The target was a bacterial acetoacetate decarboxylase, with this sequence: MSTYVKAHGNNIPIQAPLIPDPFVPYTCKGYRSVFALCEADEAIIRKYLEPTPFEYMVNQFIVSVSDFSNCDKVAFMDCAIVIPVKHKDRYGGYYLFEYENDDSAIAAGRDLWGYPKKYADINLREEDGKVRGQAVRKGKVIAQIECDLTQTIPNLVQPQTYPHLNLHVVPRPDGKGIASMKIISRDTSPDFQLLSEKLGKTTVHLQGLPTDPLDELQPVKVLGGGMIVGDFYATEENGWGQVIETLI

The starting design was a 63-residue minibinder: MTEEDKKVVEEVREAAKKAMKGGKNTIKARRILWLLYAFLYQYFREKGKKDLFYSLNPEIFKD

Predicted structure:
Amino acid sequence: MSTYVKAHGNNIPIQAPLIPDPFVPYTCKGYRSVFALCEADEAIIRKYLEPTPFEYMVNQFIVSVSDFSNCDKVAFMDCAIVIPVKHKDRYGGYYLFEYENDDSAIAAGRDLWGYPKKYADINLREEDGKVRGQAVRKGKVIAQIECDLTQTIPNLVQPQTYPHLNLHVVPRPDGKGIASMKIISRDTSPDFQLLSEKLGKTTVHLQGLPTDPLDELQPVKVLGGGMIVGDFYATEENGWGQVIETLI
Amino acid sequence: MTEEDKKVVEEVREAAKKAMKGGKNTIKARRILWLLYAFLYQYFREKGKKDLFYSLNPEIFKD
Repeated sequence: MSTYVKAHGNNIPIQAPLIPDPFVPYTCKGYRSVFALCEADEAIIRKYLEPTPFEYMVNQFIVSVSDFSNCDKVAFMDCAIVIPVKHKDRYGGYYLFEYENDDSAIAAGRDLWGYPKKYADINLREEDGKVRGQAVRKGKVIAQIECDLTQTIPNLVQPQTYPHLNLHVVPRPDGKGIASMKIISRDTSPDFQLLSEKLGKTTVHLQGLPTDPLDELQPVKVLGGGMIVGDFYATEENGWGQVIETLI
Repeated sequence: MTEEDKKVVEEVREAAKKAMKGGKNTIKARRILWLLYAFLYQYFREKGKKDLFYSLNPEIFKD
């Protein structure tokens, strides 16, 4: 497997780009993800949406820890908190927080598509039908999901989180605000090959840092969770993002 | 549960059944079912009847 064939691109350093170019297409075989559907304090959800054009829908979010380590472009692990939103006639998922353990994946997600990626160490462990996902940032466990697949739960209606509706923000170099802000839509869901989805009793623990206040989202209730196994494809057709609106 | 609540529940139940006729796991069906869920969840939550919603939810959105 080759994860890097040619180091060229339209990003810095130009002579040795951080983001592989083209970044799409890529494939992550054996993708695994533990997730939980949670209730939050409605006021907190509305607070996070206030500076965005996105409309509130429900006080529910999905937290996940996902293993993209078998990706042929760039190997990484992901932890995300996503809420369902509405914008005009579009429904999708807005990332409130996201963490990854690889600098190229972080840079690509931020620069190409406006994903709010920061660094964390991220682990996903499976043993005897029990799954634990954990993100550690600056020495603190900021997110932990534990799912016991041996204790099954009823079917779970999950929020629509595709397409991803992201805010791509470029600050002014003189420190006087924002140079551009765009809404980017990206939807890889048509190409995802689901192999297994199993639900189980799930617990969630969120903790904050000064710049990462995940404790505000500590669930009022965990509605359920599970584990997804499949193959992730970012195809030429669906793997790119699309600017759907320019705000600044 | 009031008579108004019963009417709303029945309308959502019928819409969910219709959405599942072409298969409940298609992208289109899952999106419609979630919108119905979100509507009914907020309806009962705003009335202080969230626990009632959770008790009804399995019957409304079951296979």

The site combined target strands bearing Glu39, Gln60 and Tyr91, loops around Val58 and Pro159, and the acidic helix residues Glu42 and Asp187. The binder's second helix laid Trp34, Tyr37 and Tyr41 across this surface, flanked by Arg31 and Arg45, while its third helix added Lys50, Tyr54 and Phe61.

All structures and binding effects described here were inferred by computation, not observed in experiments. Each mutant was built on and compared with the template, the best design up to that point.

## Mutant 1: Arg31 and Gln42

The first substitutions were arginine 31 to lysine and glutamine 42 to histidine. Arg31 had formed a salt bridge with target Asp187, hydrogen-bonded to the Tyr162 backbone and rested against Gln160. Binder Gln42 had touched target Val58. The mutant ranked worse. It could not be placed reliably on the target, and either substitution might have been responsible.

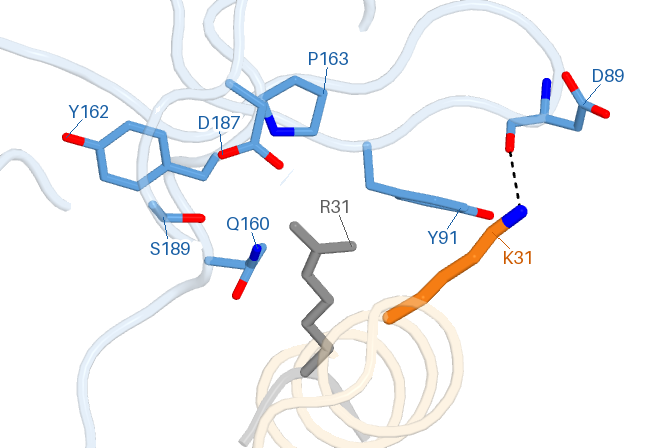
Arginine 31 (old side chain, gray) to lysine (new, orange), with target residues in blue, including Gln160, Tyr162 and Asp187. The close-ups each come from a single predicted structure, whose polar contacts are dashed; the text goes by what most predictions agree on, which may be fewer bonds.

## Mutant 2: Arg45 and Asp63

Arginine 45 to glycine came with aspartate 63 to serine. Arg45 had paired with target Glu42, while the binder's terminal Asp63 had no consistent partner. Computed binding went down, and no dependable arrangement emerged. Glycine cannot form a salt bridge and tends to loosen helices, making it a plausible cause.

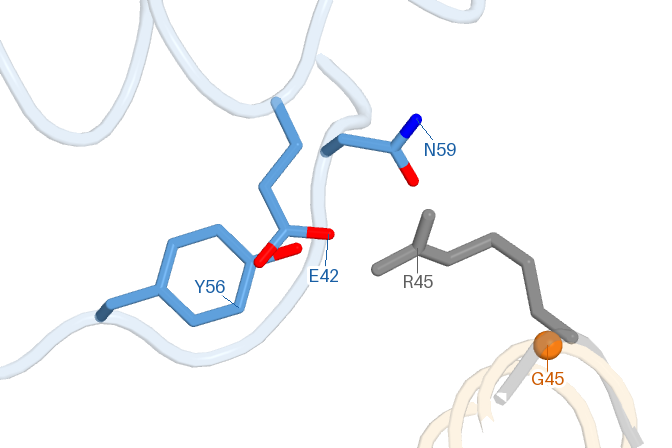
Arginine 45 to glycine, overlaid on the template's pose near target Glu42, Tyr56 and Asn59.

## Mutant 3: Arg31

Arginine 31 to lysine was next made alone, altering the partner of target Gln160, Tyr162 and Asp187. This ranked worse, with the binder's placement uncertain. Lysine keeps the positive charge, so arginine's longer reach and broad, hydrogen-bonding guanidinium group probably mattered.

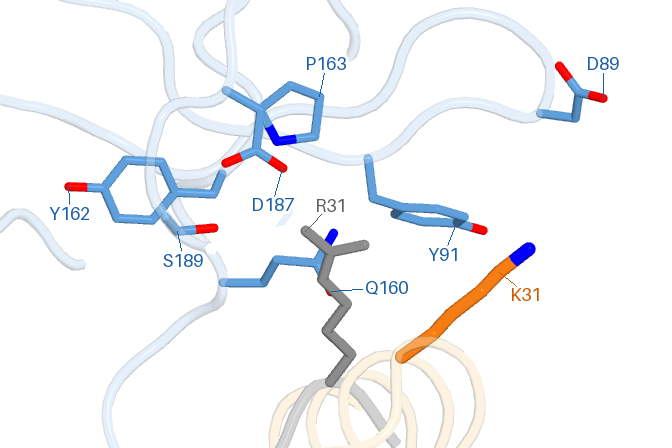
Arginine 31 to lysine, beside target Gln160, Tyr162 and Asp187.

## Mutant 4: Leu35 and Tyr54

This mutant combined leucine 35 to methionine with tyrosine 54 to arginine. Leu35 had leaned on target Tyr91, and binder Tyr54 had hydrogen-bonded to target Glu39 while lying against Lys221 and Leu223. Computed binding fell sharply, leaving no clear binding mode. Arginine may have sacrificed ring packing and been repelled by target Lys221, though methionine could also have contributed.

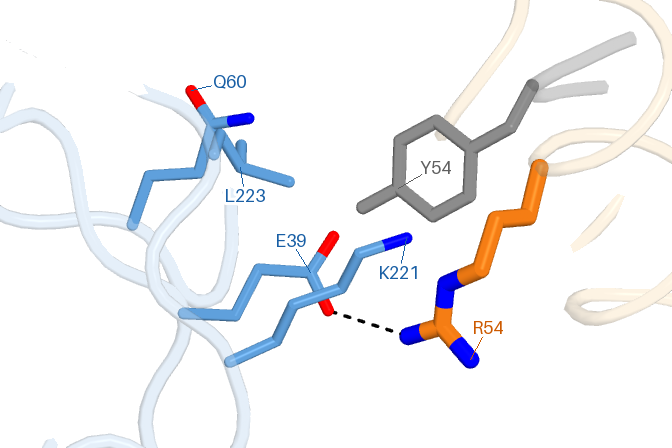
Tyrosine 54 to arginine, with target Glu39, Gln60, Lys221 and Leu223.

## Mutant 5: Asp63

The only substitution was aspartate 63 to isoleucine, at the binder's tail, which had made no lasting target contact. It ranked far better and became the template.

Ile63 nestled against target Asn155 and Leu156. A branched hydrocarbon probably suited this loop because it could cover nonpolar surface, whereas aspartate prefers to stay in water. Contacts shifted elsewhere too: binder Tyr41 moved a hydrogen bond from target Asn59 to Tyr56, and binder Gln42 gained one to the backbone of target Met57.

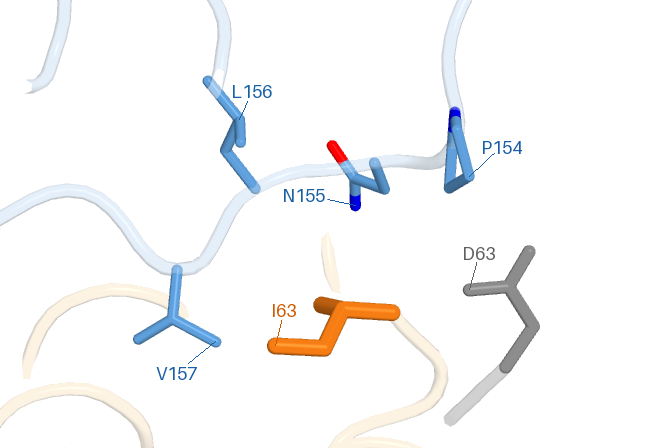
Aspartate 63 to isoleucine beside target Asn155, Leu156 and Val157, with the old binder overlaid on the new pose.

## Mutant 6: Gln42 and Asn57

Glutamine 42 to histidine was paired with asparagine 57 to leucine. Gln42 had hydrogen-bonded to the backbone of target Met57, while Asn57, in the binder's third helix, had no regular target partner. The pair ranked worse. His42 kept the hydrogen bond and touched target Tyr56 and Met57, binder Leu57 remained unengaged, and binder Arg45 lost its packing against target Glu42. These small shifts did not clearly explain the decline.

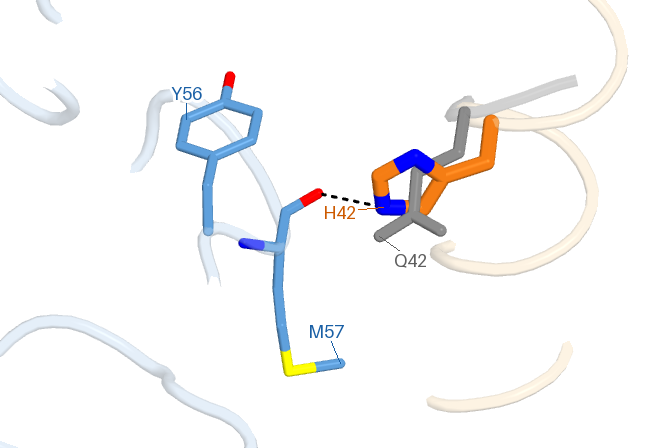
Glutamine 42 to histidine, next to target Tyr56 and Met57.

## Mutant 7: Trp34 and Lys50

Next came tryptophan 34 to glutamine and lysine 50 to leucine. Trp34 had sat among target Met57, Val58, Pro84, Pro159 and Gln160, whereas binder Lys50 had only grazed target Glu42. Computed binding dropped steeply, and the complex was too uncertain to interpret. Loss of the large indole ring seemed the likelier cause.

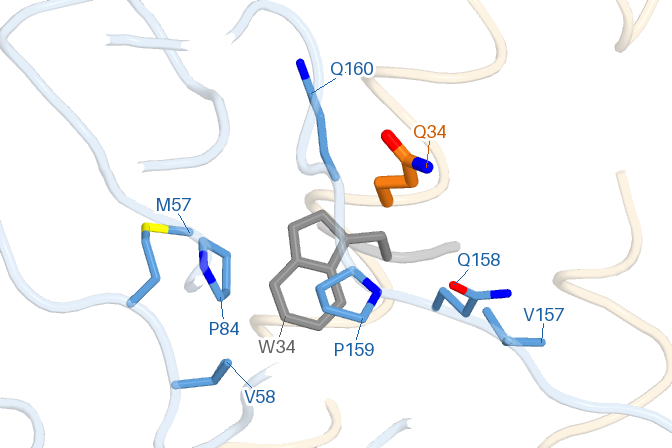
Tryptophan 34 to glutamine, among target Met57, Val58, Pro84 and Pro159.

## Mutant 8: Trp34

Tryptophan 34 to glutamine was then tried by itself, replacing the ring that lay between the target's Val58 and Pro159 loops. The mutant ranked far worse and had no trustworthy docked position. This substitution was therefore damaging on its own, presumably because a smaller, polar side chain could not cover the largely nonpolar patch.

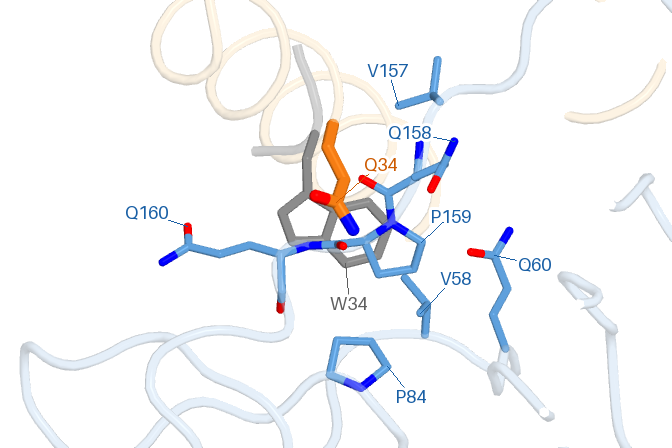
Tryptophan 34 to glutamine, overlaid on the template's pose near target Val58, Pro84 and Pro159.

## Mutant 9: Phe61 and Ile63

Phenylalanine 61 to tyrosine accompanied isoleucine 63 to leucine. Phe61 had rested on target Val157, and binder Ile63 on target Asn155 and Leu156. Computed binding went down by a wide margin, with no reliable placement. The loop may have been sensitive to an added hydroxyl or to different branching, but the two effects were not separated.

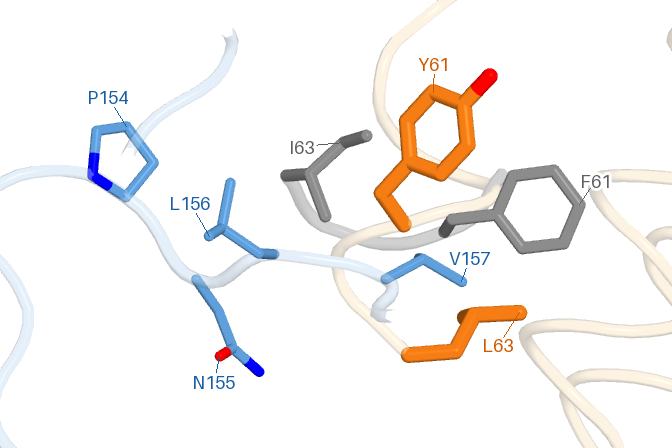
Phenylalanine 61 to tyrosine and isoleucine 63 to leucine, overlaid on the template's pose along target Pro154 to Val157.

## Mutant 10: Arg45 and Asn57

Here the substitutions were arginine 45 to lysine and asparagine 57 to leucine. Arg45 had formed a salt bridge with target Glu42 but lay near the target's positive Arg46. Binder Asn57 had no stable contact. This mutant ranked better, and both substitutions passed into the template.

Lys45 kept the salt bridge and touched target Asn59, while binder Leu57 stayed out of the interface. Binder Arg31 regained its hydrogen bond to the backbone of target Tyr162, although binder Arg30 lost a salt bridge to target Glu197. Lysine may have eased the repulsion, and leucine may have steadied its helix, but neither was tested alone.

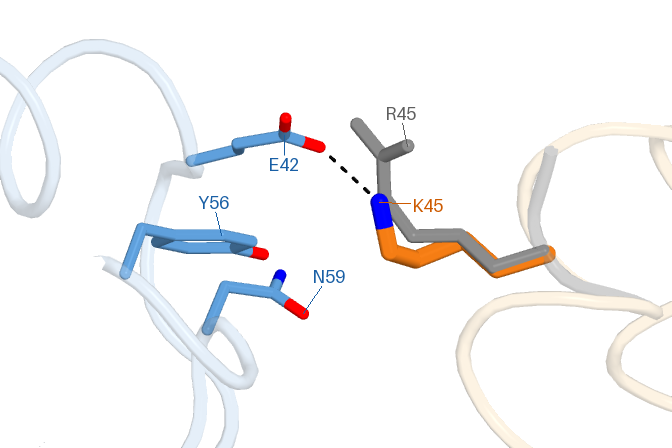
Arginine 45 to lysine near target Glu42, Tyr56 and Asn59, with the old binder overlaid on the new pose.

## Mutant 11: Arg31 and Pro58

Arginine 31 to lysine was joined by proline 58 to alanine. Arg31 had engaged target Gln160, Tyr162 and Asp187, while Pro58, in the binder's third helix, had no persistent contact. The result ranked far worse. Lys31 still touched target Gln160 but made neither the salt bridge nor the backbone hydrogen bond, and binder Tyr41 lost its hydrogen bonds to target Glu39 and Asn59. This fitted a need for arginine's reach, though alanine's share was unknown.

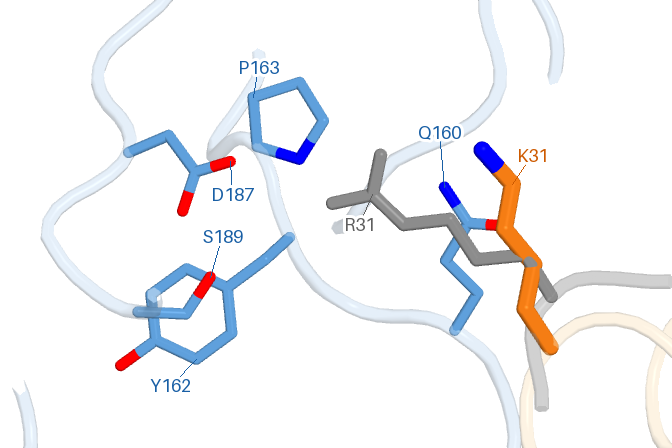
Arginine 31 to lysine, with target Gln160, Tyr162, Asp187 and Ser189.

## Mutant 12: Lys50

Lysine 50 to tyrosine replaced a side chain that formed a salt bridge with target Glu39 in this template. Computed binding went down. Tyr50 found no steady partner, and binder Tyr41 also lost its hydrogen bond to target Glu39. That carboxylate probably favored a flexible positive neighbor over a neutral ring.

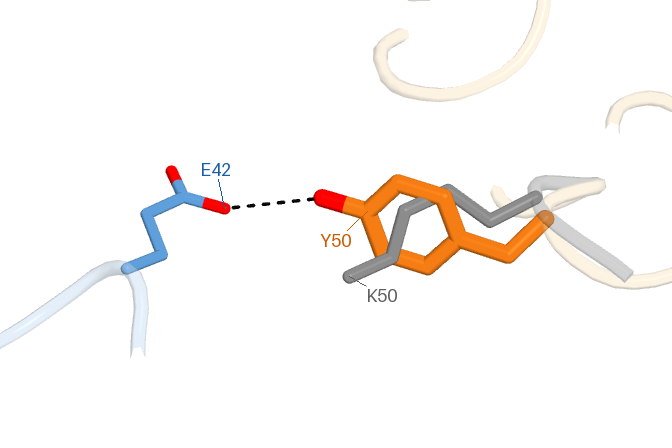
Lysine 50 to tyrosine near target Glu42, with the old binder overlaid on the new pose.

## Mutant 13: Trp34 and Pro58

Tryptophan 34 to glutamine was combined with proline 58 to alanine. Trp34 had spanned target Met57, Val58, Pro84 and Gln158 to Gln160, while binder Pro58 lay outside the interface. The mutant ranked far worse, its position on the target unresolved. Losing the ring could have been enough, as it was in mutant 8.

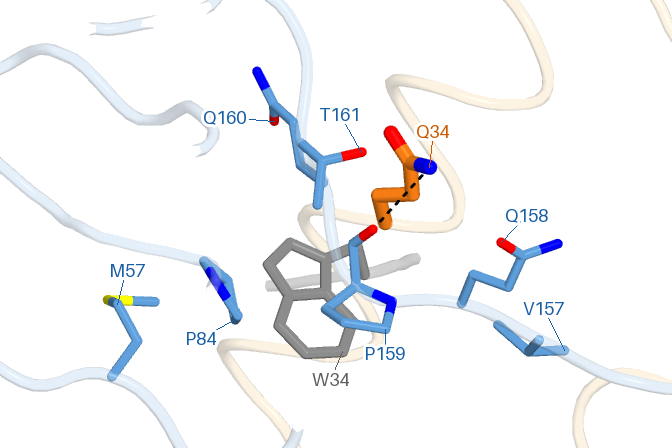
Tryptophan 34 to glutamine, beside target Met57, Pro84 and Pro159.

## Mutant 14: Asn25 and Pro58

Asparagine 25 to aspartate, in a binder loop, came with proline 58 to alanine. Neither original residue had consistently touched the target. Computed binding plunged, and no convincing complex was predicted. Contacts offered no explanation, though the added charge or lost proline might have altered the binder's shape.

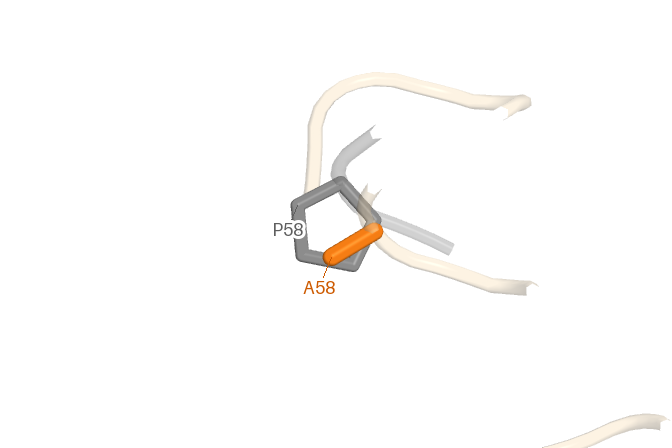
Proline 58 to alanine, with no target residue close enough to draw.

## Mutant 15: Arg31 and Trp34

Arginine 31 to lysine and tryptophan 34 to glutamine were made together. The arginine had reached target Tyr162 and Asp187, and the tryptophan had covered the patch around target Val58 and Pro159. The combination ranked far worse and lacked a well-defined placement. Each substitution had hurt alone, so both probably contributed.

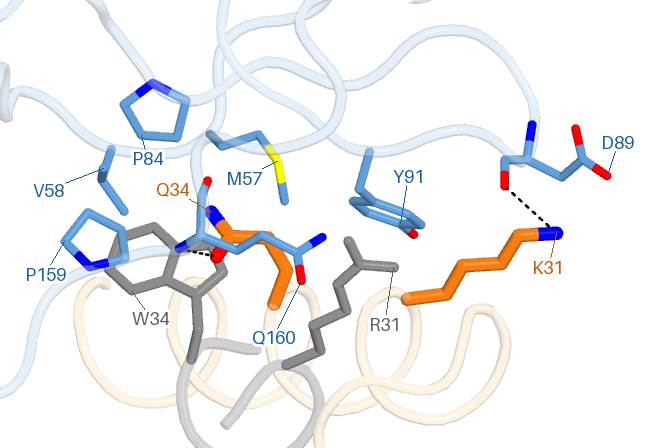
Arginine 31 to lysine and tryptophan 34 to glutamine, near target Val58, Tyr91, Pro159 and Gln160.

## Mutant 16: Trp34 and Ala38

Tryptophan 34 to glutamine was paired with alanine 38 to valine, one helical turn away. Trp34 had bridged the target's Val58 and Pro159 loops, while binder Ala38 had just brushed target Met57 and Val58. Computed binding declined.

Gln34 touched only target Pro159 and Gln160, while binder Val38 settled against target Met57, Val58 and Pro159. Valine may have filled some of the vacated space, which would explain why the drop was smaller than in the other mutants lacking this tryptophan.

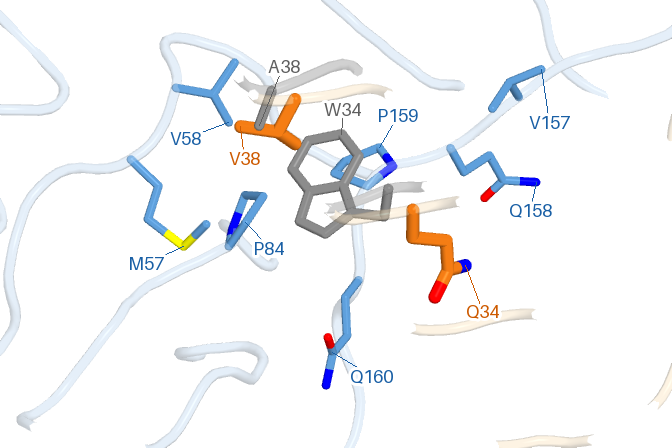
Tryptophan 34 to glutamine and alanine 38 to valine, among target Met57, Val58, Pro159 and Gln160.

## The resulting design

The best design was mutant 10, which ranked far better than the start and had a confidently predicted interface. It carried arginine 45 to lysine, asparagine 57 to leucine and aspartate 63 to isoleucine.

Its sequence was: MTEEDKKVVEEVREAAKKAMKGGKNTIKARRILWLLYAFLYQYFKEKGKKDLFYSLLPEIFKI

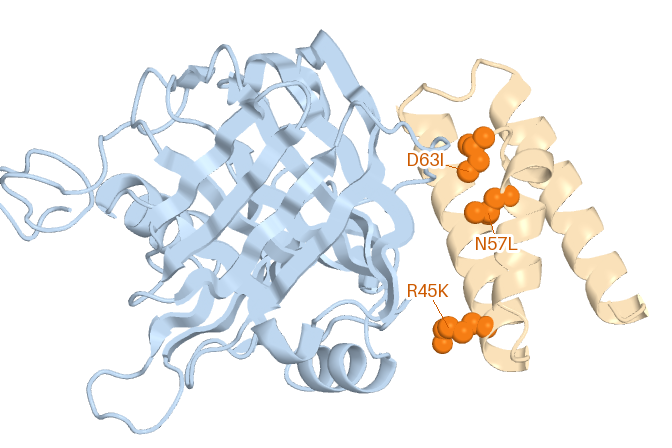
The final complex, with the target pale blue, the binder pale orange and side chains that differ from the start as orange spheres.

## What this target wanted

The predictions favored an aromatic center on the binder's second helix. Trp34 covered the nonpolar patch around target Val58, Pro84 and Pro159. Binder Tyr37 and Tyr41, never substituted, combined packing with hydrogen bonds, the former to target Gln60 and the latter to target Glu39 and Asn59.

Around that center, they favored positive side chains facing the target's acids: arginine at binder position 31 for Asp187, lysine at 45 for Glu42 and lysine at 50 for Glu39. Binder Tyr54 also hydrogen-bonded to target Glu39. The tail did best when hydrophobic, with Phe61 and Ile63 along target Asn155 to Val157, and Ile63 gave the clearest gain in computed binding.

The substitutions to avoid were glutamine at binder position 34, lysine at 31 and tyrosine at 50, each of which lowered computed binding alone. Glycine at 45, arginine at 54, histidine at 42 and alanine at 58 were suspect too, though tested only in pairs. Even conservative substitutions at 61 and 63 together ranked far worse, suggesting that the predictions favored a particular side-chain shape as well as suitable chemistry.